An arginine stood out on one helix of the target, RNA polymerase subunit sigma-24, offering a binder both a charged tip to pair with and a long aliphatic stem to lean against.

Target sequence: MNYELILPFIPNLRRYARALVGDRHAADDLVQDTLERAVRKFHLWKPGDLRAWLFSIMHNVFINQLKARKIRPEVEADETLAAPIPTATRTDLIDLERALATLAPEQREVVLLVGLEEMTYAEVSKALGIPVGTVMSRLSRGRARLRVFVEGGPSRTNPSLRVVQ

Starting binder, 87 residues: DERFDDEDEDERIRLRILRRLYAFVRGDPNWKRNPREDDRFPRRELRRFLLRILARLRRNGANEPDVARFFEFFFRFLAEFDREEEQ

Predicted structure:
């Protein structure tokens, strides 16, 4: 068993997890759970796309964590911290970060695997176990939602609620 | 005498991630970045993180030959990180 092959992908897994869950400690837990499963299941890996295989394991861990959290959905929302007024670039990035957290988990995964990890649609399809057409539609909807949030101000319109009158 | 702050390191990583996503979302044709630059940082945090994983695997996987072999490669890999960080 050549577990050495997993090591170069740990930075990728960590970066993706950090963006996916937003919290540093939760991201570290996600990567730890992923690697533990990967080590135990490495004998089942058929030579091929190891990156996609590792992300498929992380996907399953992430989905299981979401199911576990639905036991207690009433999470007390802490107040946003009052920080000094940041630069305009920082404000745009804060808006994007908040928007990313509002995406459905399925859309968030696809946007990050394509936009952050630069995976092809076929690689994402293999990693998530979904058809390429589903990858494309989730990417399109997730990306469009994020674009609305980063294009702030009054020019933002809601096409589904356009005034007919 | 500059002490590394884990919050400052995490903030830099977070902002780098968000800047790449911002370019991607807006359709910037140059949204792809040099992966080599992204992967080289933060080595000290990665080292601590990997050590936590190894400790957890040892507790849960207890003396399995595959886990022991993984520890061997992991420690060799971490030693390479330490040499690169100090230079």
């Amino acid at each position: 068993m050549n577990y050495e092959l997993i090591l170069p992908f740990i930075p990728n897994l960590r970066r993706y997890a950090r963006a996916l869950v937003g919290d540093r400690h939760a991201a570290d837990d996600l990567v730890q759970d992923t690697l533990e499963r990967a080590v135990r299941k490495f004998h089942l890996w058929k030579p091929g796309d190891l990156r996609a295989w590792l992300f498929s394991i992380m996907h399953n861990v992430f989905i299981n964590q979401l199911k576990a959290r639905k036991i207690r959905p009433e999470v007390e929302a802490d107040e946003t911290l009052a920080a000094p007024i940041p630069t305009a670039t920082r404000t745009d990035l804060i808006d994007l970060e908040r928007a990313l957290a509002t995406l459905a988990p399925e859309q968030r995964e696809v946007v990050l695997l394509v936009g952050l990890e630069e995976m092809t649609y076929a690689e994402v399809s293999k990693a998530l176990g979904i058809p390429v057409g589903t990858v494309m539609s989730r990417l399109s909807r997730g990306r469009a939602r994020l674009r609305v949030f980063v294009e702030g101000g009054p020019s933002r319109t809601n096409p589904s609620l356009r005034v007919v009158q | 005498d500059e002490r590394f702050d884990d919050e400052d390191e995490d903030e830099r990583i977070r902002l780098r991630i968000l800047r790449r996503l911002y370019a991607f979302v807006r359709g910037d044709p140059n949204w792809k970045r040099n992966p080599r630059e992204d992967d080289r940082f933060p080595r000290r945090e990665l080292r601590r993180f990997l050590l936590r994983i190894l400790a957890r695997l040892r507790r849960n996987g207890a003396n399995e030959p595959d886990v022991a072999r993984f520890f061997e490669f992991f420690f060799r890999f971490l030693a390479e990180f330490d040499r690169e960080e100090e230079q």

That arginine, target R14, met the binder's second helix, which ran on past target D28, Q32 and E36. The binder's first helix reached from target R18 to a largely nonpolar surface around L96, L112 and L146, and its third lay against target Y3 and L7. Nothing was measured in a laboratory: every structure and outcome was computed. Each round made several changes to the best design so far, called the reference.

In round 1, K32->E/I53->S/R56->L, when placed in the starting design, shifted predicted binding sharply for the worse. Binder L56 settled against target Q32, but S53 only grazed it, and E32 drew away from target E118. Setting one acid beside another and stripping a hydrophobic side chain from the second helix may both have been costly.

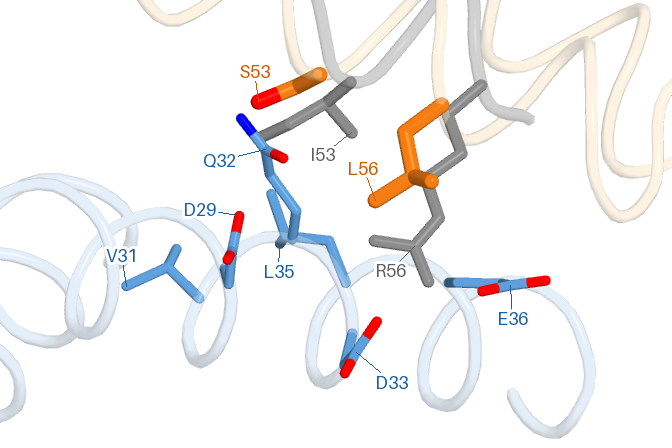
R56->L and I53->S are shown near target Q32, L35 and E36, with old side chains gray, new ones orange and target residues blue. Here and below, any dashes link polar atoms that lie close in one sampled model; the description keeps to bonds found in a majority of the models.

What happened to predicted binding with F24->M/E45->L/D66->N, in round 2, was that it went down. Binder M24 kept the backbone hydrogen bond to target R143 but no longer reached V114 or L139 as the ring had. Binder L45 gave up a salt bridge to target R14, while N66 still hydrogen-bonded to target Y3. Either loss could have contributed.

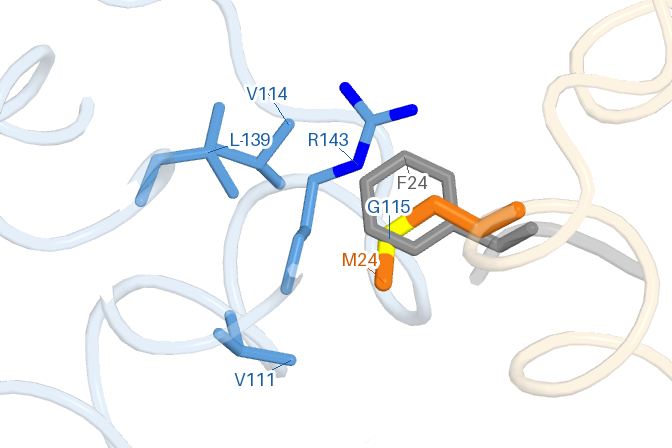
F24->M is shown among target V114, G115, L139 and R143.

As long as round 3's L18->R/R26->A/G27->A/F49->Y was included, the binder was expected to underperform the reference. Binder R18 put a charge against target L93 and L96, leucines that probably suited the old nonpolar side chain better, and A26 lost touch with target V150. Binder Y49 gained a hydrogen bond to target D28, but the set was discarded.

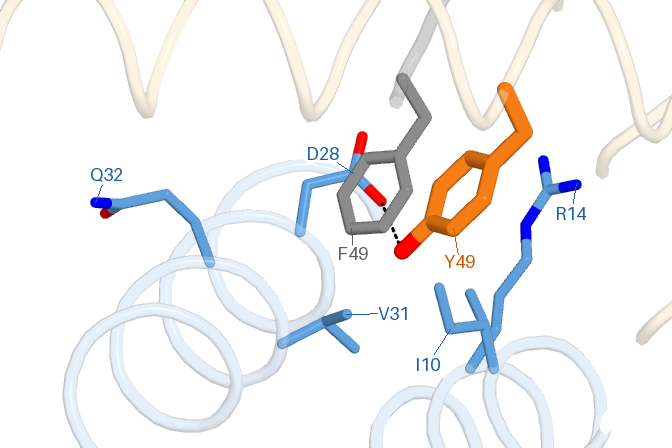
F49->Y is shown with target I10, R14, D28 and V31.

For round 4, consider D10->R/F24->W/F77->V, which tended to worsen modelled binding. Binder D10 had formed a salt bridge with target R18, whereas arginine there faced the like charges of target R14 and R24. Binder W24 kept the phenylalanine's contacts and added target V111, and V77 still touched target L7, leaving repulsion as the likeliest explanation.

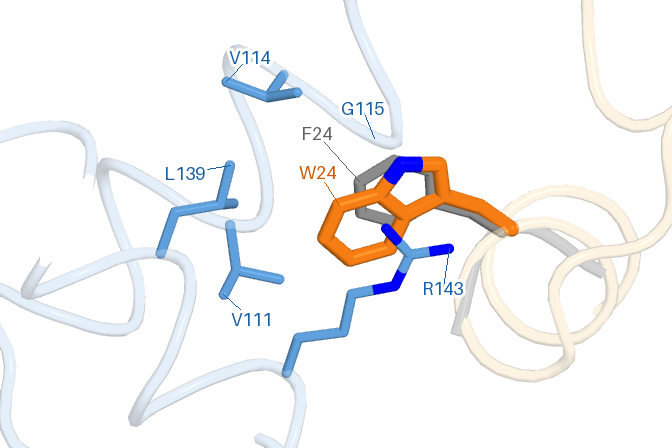
F24->W is shown among target V111, V114, L139 and R143.

In round 5, F49->Y/N60->Y/F73->Y, when placed in the reference, left predicted binding about where it was. Binder Y49 again hydrogen-bonded to target D28 while staying against R14 and V31. Binder Y73 rested on target Y3 instead of E4, and Y60 found no lasting partner. Both interface rings survived, which may explain the indifference. The reference stayed unchanged.

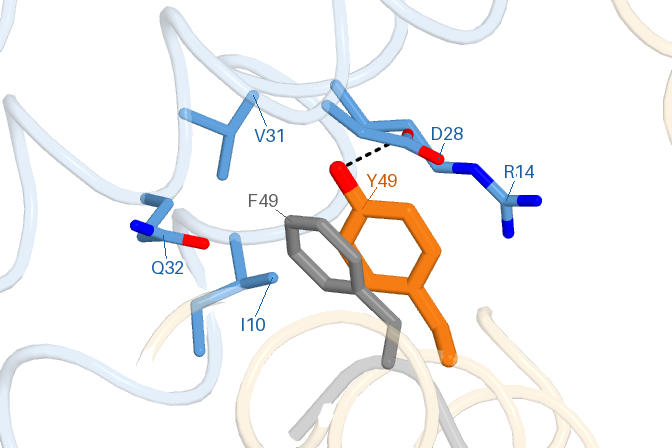
F49->Y is shown beside target R14, D28 and V31.

With D10->I/E11->D/F77->Q, in round 6, predicted binding went down. Binder I10 still lay against target R24 but could not pair with R18, and binder I17 also lost contact with that arginine. Binder Q77 stayed on target L7, and position 11 remained unengaged. Together with round 4, this suggested that the target's basic patch favored an acid at binder position 10.

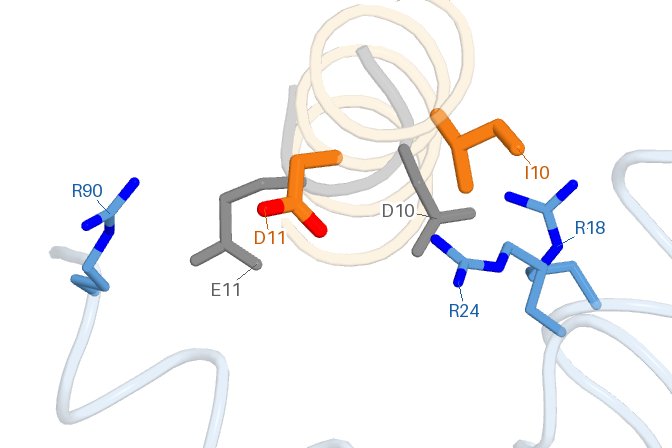
D10->I and E11->D are shown with target R18, R24 and R90.

As long as it carried round 7's E11->Y/L46->W/F49->A/F73->I, the binder was predicted to fall short of the reference. Binder F49 had spanned target R14, D28 and V31, but alanine reached only R14. Binder W46 gained contact with target L7 and P11, and I73 with target Y3, apparently too little to make up for the rings removed.

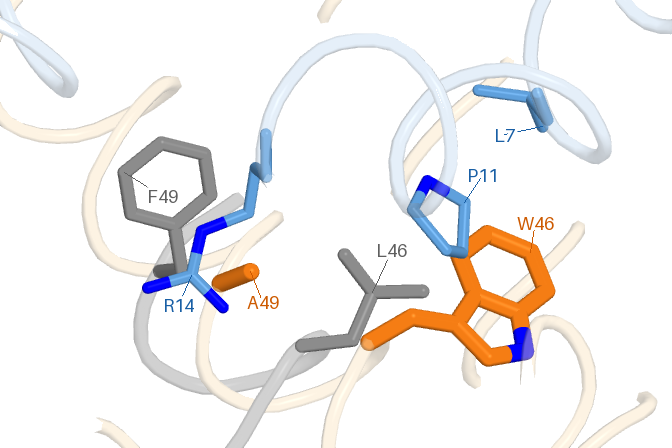
F49->A and L46->W are shown near target L7, P11 and R14, with the old binder laid onto the new pose.

Consider next round 8's D10->N/L18->V/R19->Y/L57->E, which greatly worsened predicted binding. The binder could not be placed reliably, so only the old contacts offered clues. The set removed the acid paired with target R18, shortened a leucine resting on target L93 and L96, and put a glutamate where binder L57 had met target E36.

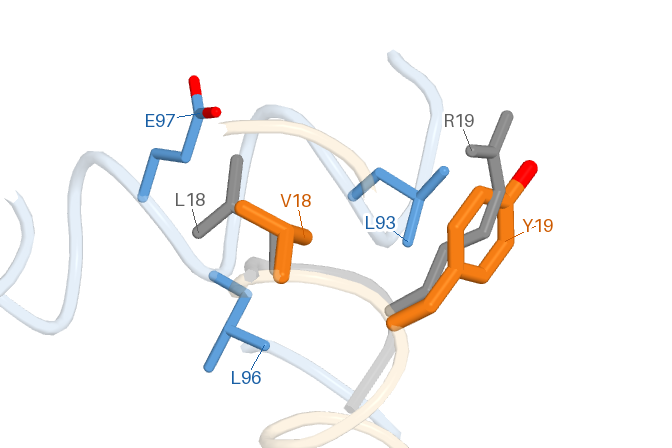
L18->V and R19->Y are shown with target L93, L96 and E97.

In round 9, W31->R/L50->V/R52->S, once placed in the reference, shifted computed binding unfavorably. In the binder's loop, R31 traded tryptophan's packing against target G115 and E118 for a salt bridge to E118, and neighboring K32 lost its contact there. Binder V50 fell short of target I10. The new charge pair seemingly did not repay the lost packing.

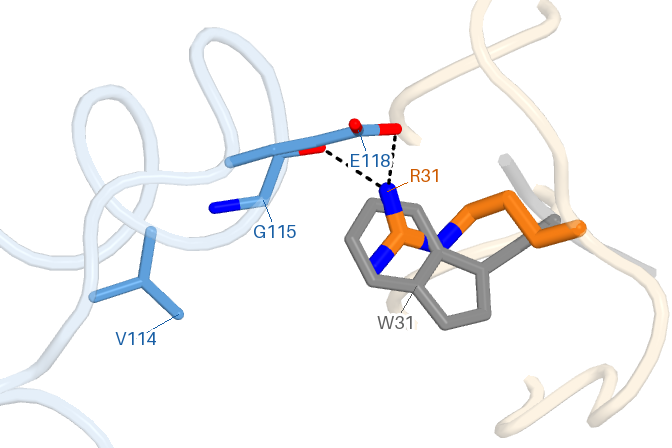
W31->R is shown beside target V114, G115 and E118.

What happened to predicted binding with R26->I/D66->Y/F70->H, in round 10, was that it stayed roughly put. Binder position 66 lost its hydrogen bond to target Y3, but H70 formed one, perhaps in compensation, while letting go of target L7. Binder I26 only brushed target V150. These changes were not kept.

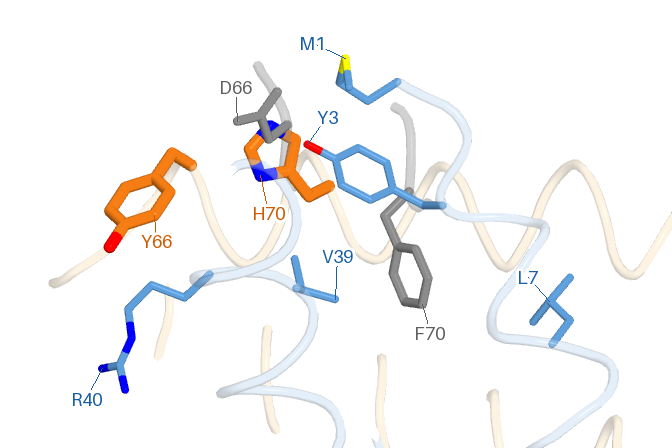
F70->H and D66->Y are shown with target Y3, L7, V39 and R40.

With F24->W/F49->Y/I53->V/F77->V included in round 11, the binder was expected to track the reference closely. Binder W24 again reached target V111 and Y49 bonded to target D28, while V53 loosened from target Q32. Seeing F24->W and F77->V tolerated here strengthened the suspicion against D10->R in round 4, without proving it. The starting design remained the reference.

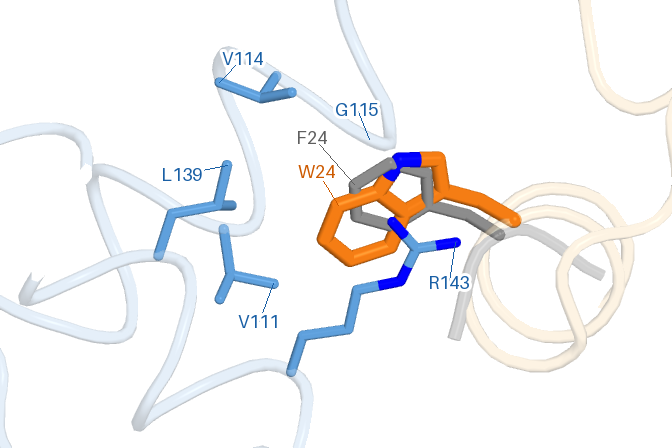
F24->W is shown with target V111, V114, G115, L139 and R143.

For round 12, consider F24->E/F49->K/N60->Y/F70->M, which made modelled binding far worse. No trustworthy arrangement of the complex emerged. Binder F24 had nestled against target V114 and L139, and F49 against target R14 and V31. Both positions had accepted other aromatic residues, so replacing their rings with charges was a plausible cause.

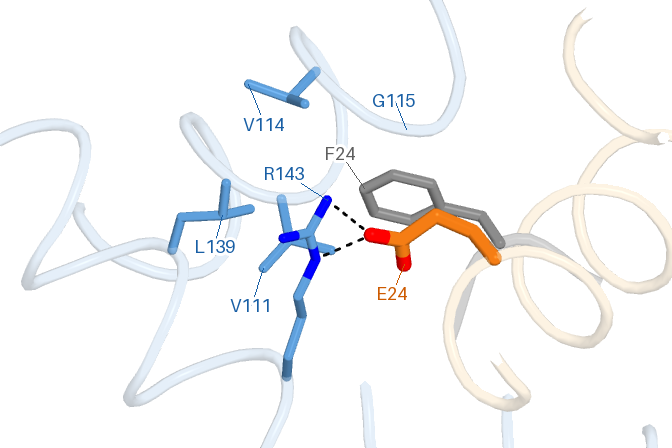
F24->E is shown with target V114, L139 and R143.

In round 13, I13->L/V25->L/F41->T/E45->I, when placed in the reference, shifted predicted binding strongly for the better. The longer binder L25 kept target L146 and V150, added L96 and R143, and made a backbone hydrogen bond to R147. Binder L13 now lay against target R15 and R18, while T41 and I45 both pressed on target R14, where E45 had formed a salt bridge.

Fuller packing of the nonpolar surface and the arginine stems probably outweighed contacts lost around target Q32 and R40, although no single change could be credited. This design became the reference.

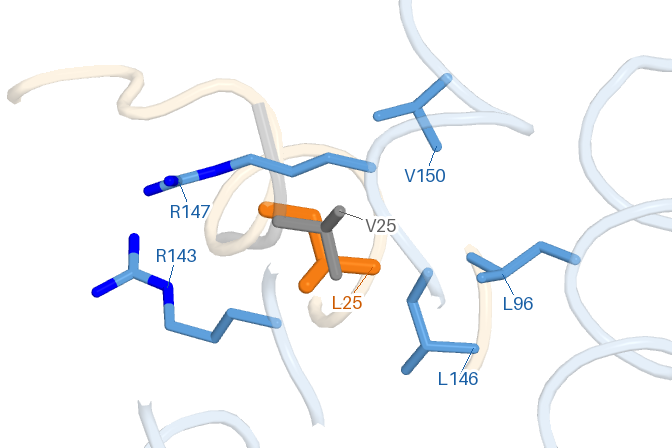
V25->L is shown among target L96, R143, L146, R147 and V150.

What happened to predicted binding with I17->F/R20->V/R56->I, in round 14, was that it fell steeply. The new contacts were too uncertain to read. In the reference, binder R20 had paired with target E118, and R56 with target D33 and E36, salt bridges that neither replacement could make. Phenylalanine may also have crowded the space binder I17 occupied among target R15, R18, A19 and L116.

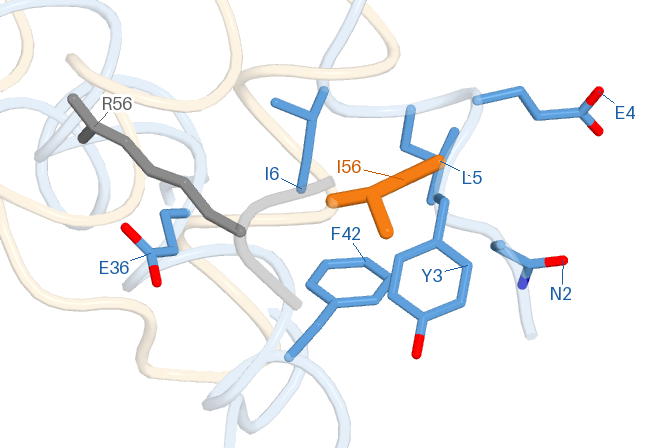
R56->I is shown with target Y3, E4, E36 and F42, with the variant laid onto the earlier design's pose.

As long as round 15's E9->D/D10->E/L25->V was included, the binder was predicted to trail the reference. Back at valine, binder position 25 lost target L96, R143 and V150. The shorter binder D9 dropped its salt bridge to target R14, though E10 paired with both R14 and R18. The result fitted a role for leucine at position 25 but did not isolate it.

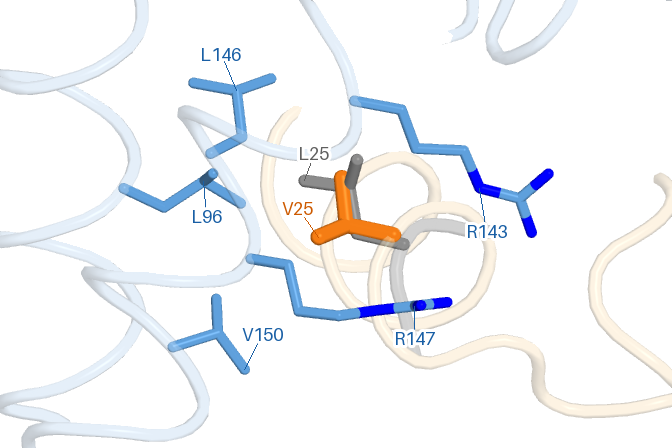
L25->V is shown with target L96, R143, L146 and V150.

Consider round 16's Y22->S/N60->H/D66->I, which tended to improve computed binding. Binder I66 rested against target R40, where the aspartate had only skimmed target Y3, and binder F49 and I53 gained contact with target Q32 and E36, respectively. Yet binder S22 and H60 surrendered hydrogen bonds to target D92 and E36, and most of the tyrosine's packing went too. Better seating of the second and third helices was possible, but the contacts explained the gain only partly. All three changes were carried forward.

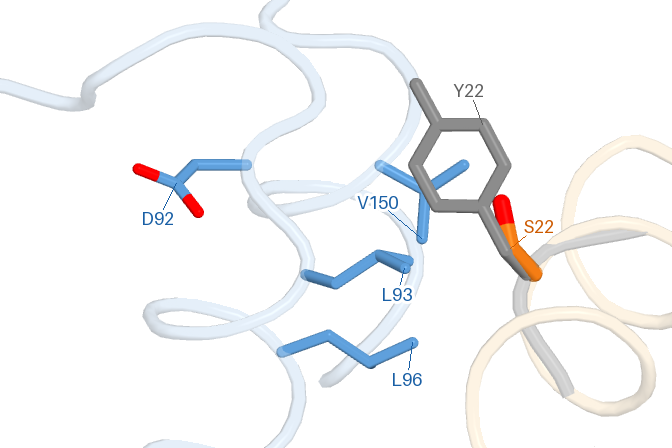
Y22->S is shown near target D92, L93, L96 and V150.

In round 17, E11->R/R20->K/R69->E, when placed in the new reference, left predicted binding essentially where it was. Binder K20 preserved the salt bridge to target E118, suggesting that either positive side chain could serve. Binder E69 exchanged contact with target M1 for a hydrogen bond to Y3, and R11 made no stable contact. The set was not adopted.

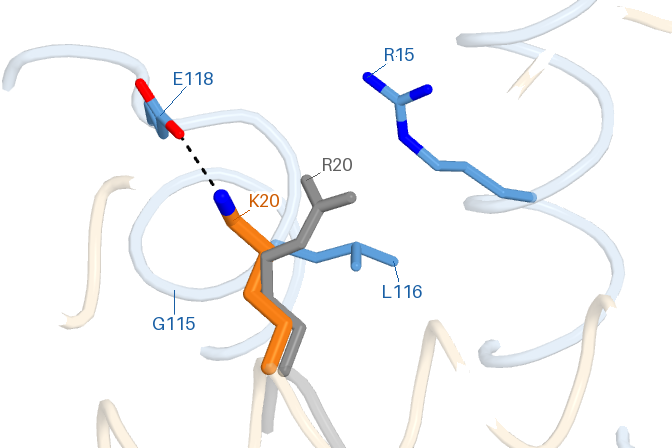
R20->K is shown beside target R15, L116 and E118.

The best design overall came from round 16. It carried I13->L/Y22->S/V25->L/F41->T/E45->I/N60->H/D66->I and was predicted to bind far better than the start, with a confidently modelled interface.

Final sequence: DERFDDEDEDERLRLRILRRLSAFLRGDPNWKRNPREDDRTPRRILRRFLLRILARLRRHGANEPIVARFFEFFFRFLAEFDREEEQ

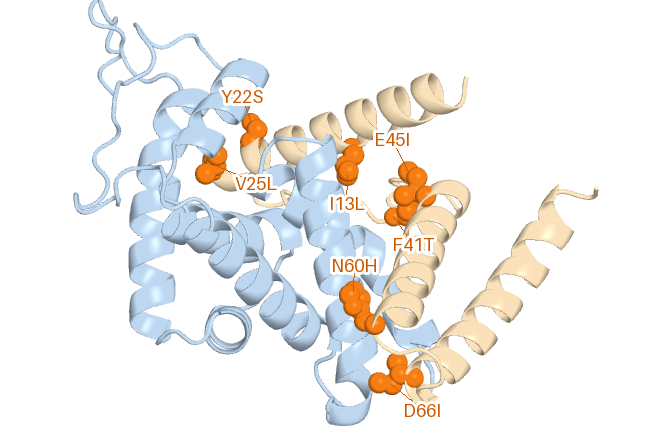
The whole final complex is shown with the target pale blue, the binder pale orange and side chains that differ from the start as orange spheres.

The predictions favored a binder whose first helix filled the target's nonpolar surface with aliphatic side chains at positions 17, 18, 21 and 25, probably leucine over valine at 25, and an aromatic ring at 24. Around target R14, R15 and R18, they favored packing from binder L13, T41, I45 and a phenylalanine or tyrosine at 49. The binder's third helix completed the interface, with I66 against target R40 and phenylalanines at 70, 73 and 77, which tolerated some substitution, over target Y3 and L7.

The favored charges complemented their surroundings: acids at binder positions 9 and 10 faced target R14 and R18, a basic residue at 20 faced target E118, and arginine at 56 faced target D33 and E36. Because changes always came in groups, these preferences remained inferences. The predictions argued against sets that put charges at binder positions 18, 24 or 49, removed the rings at 24, 31 or 49, or took the acid away from position 10.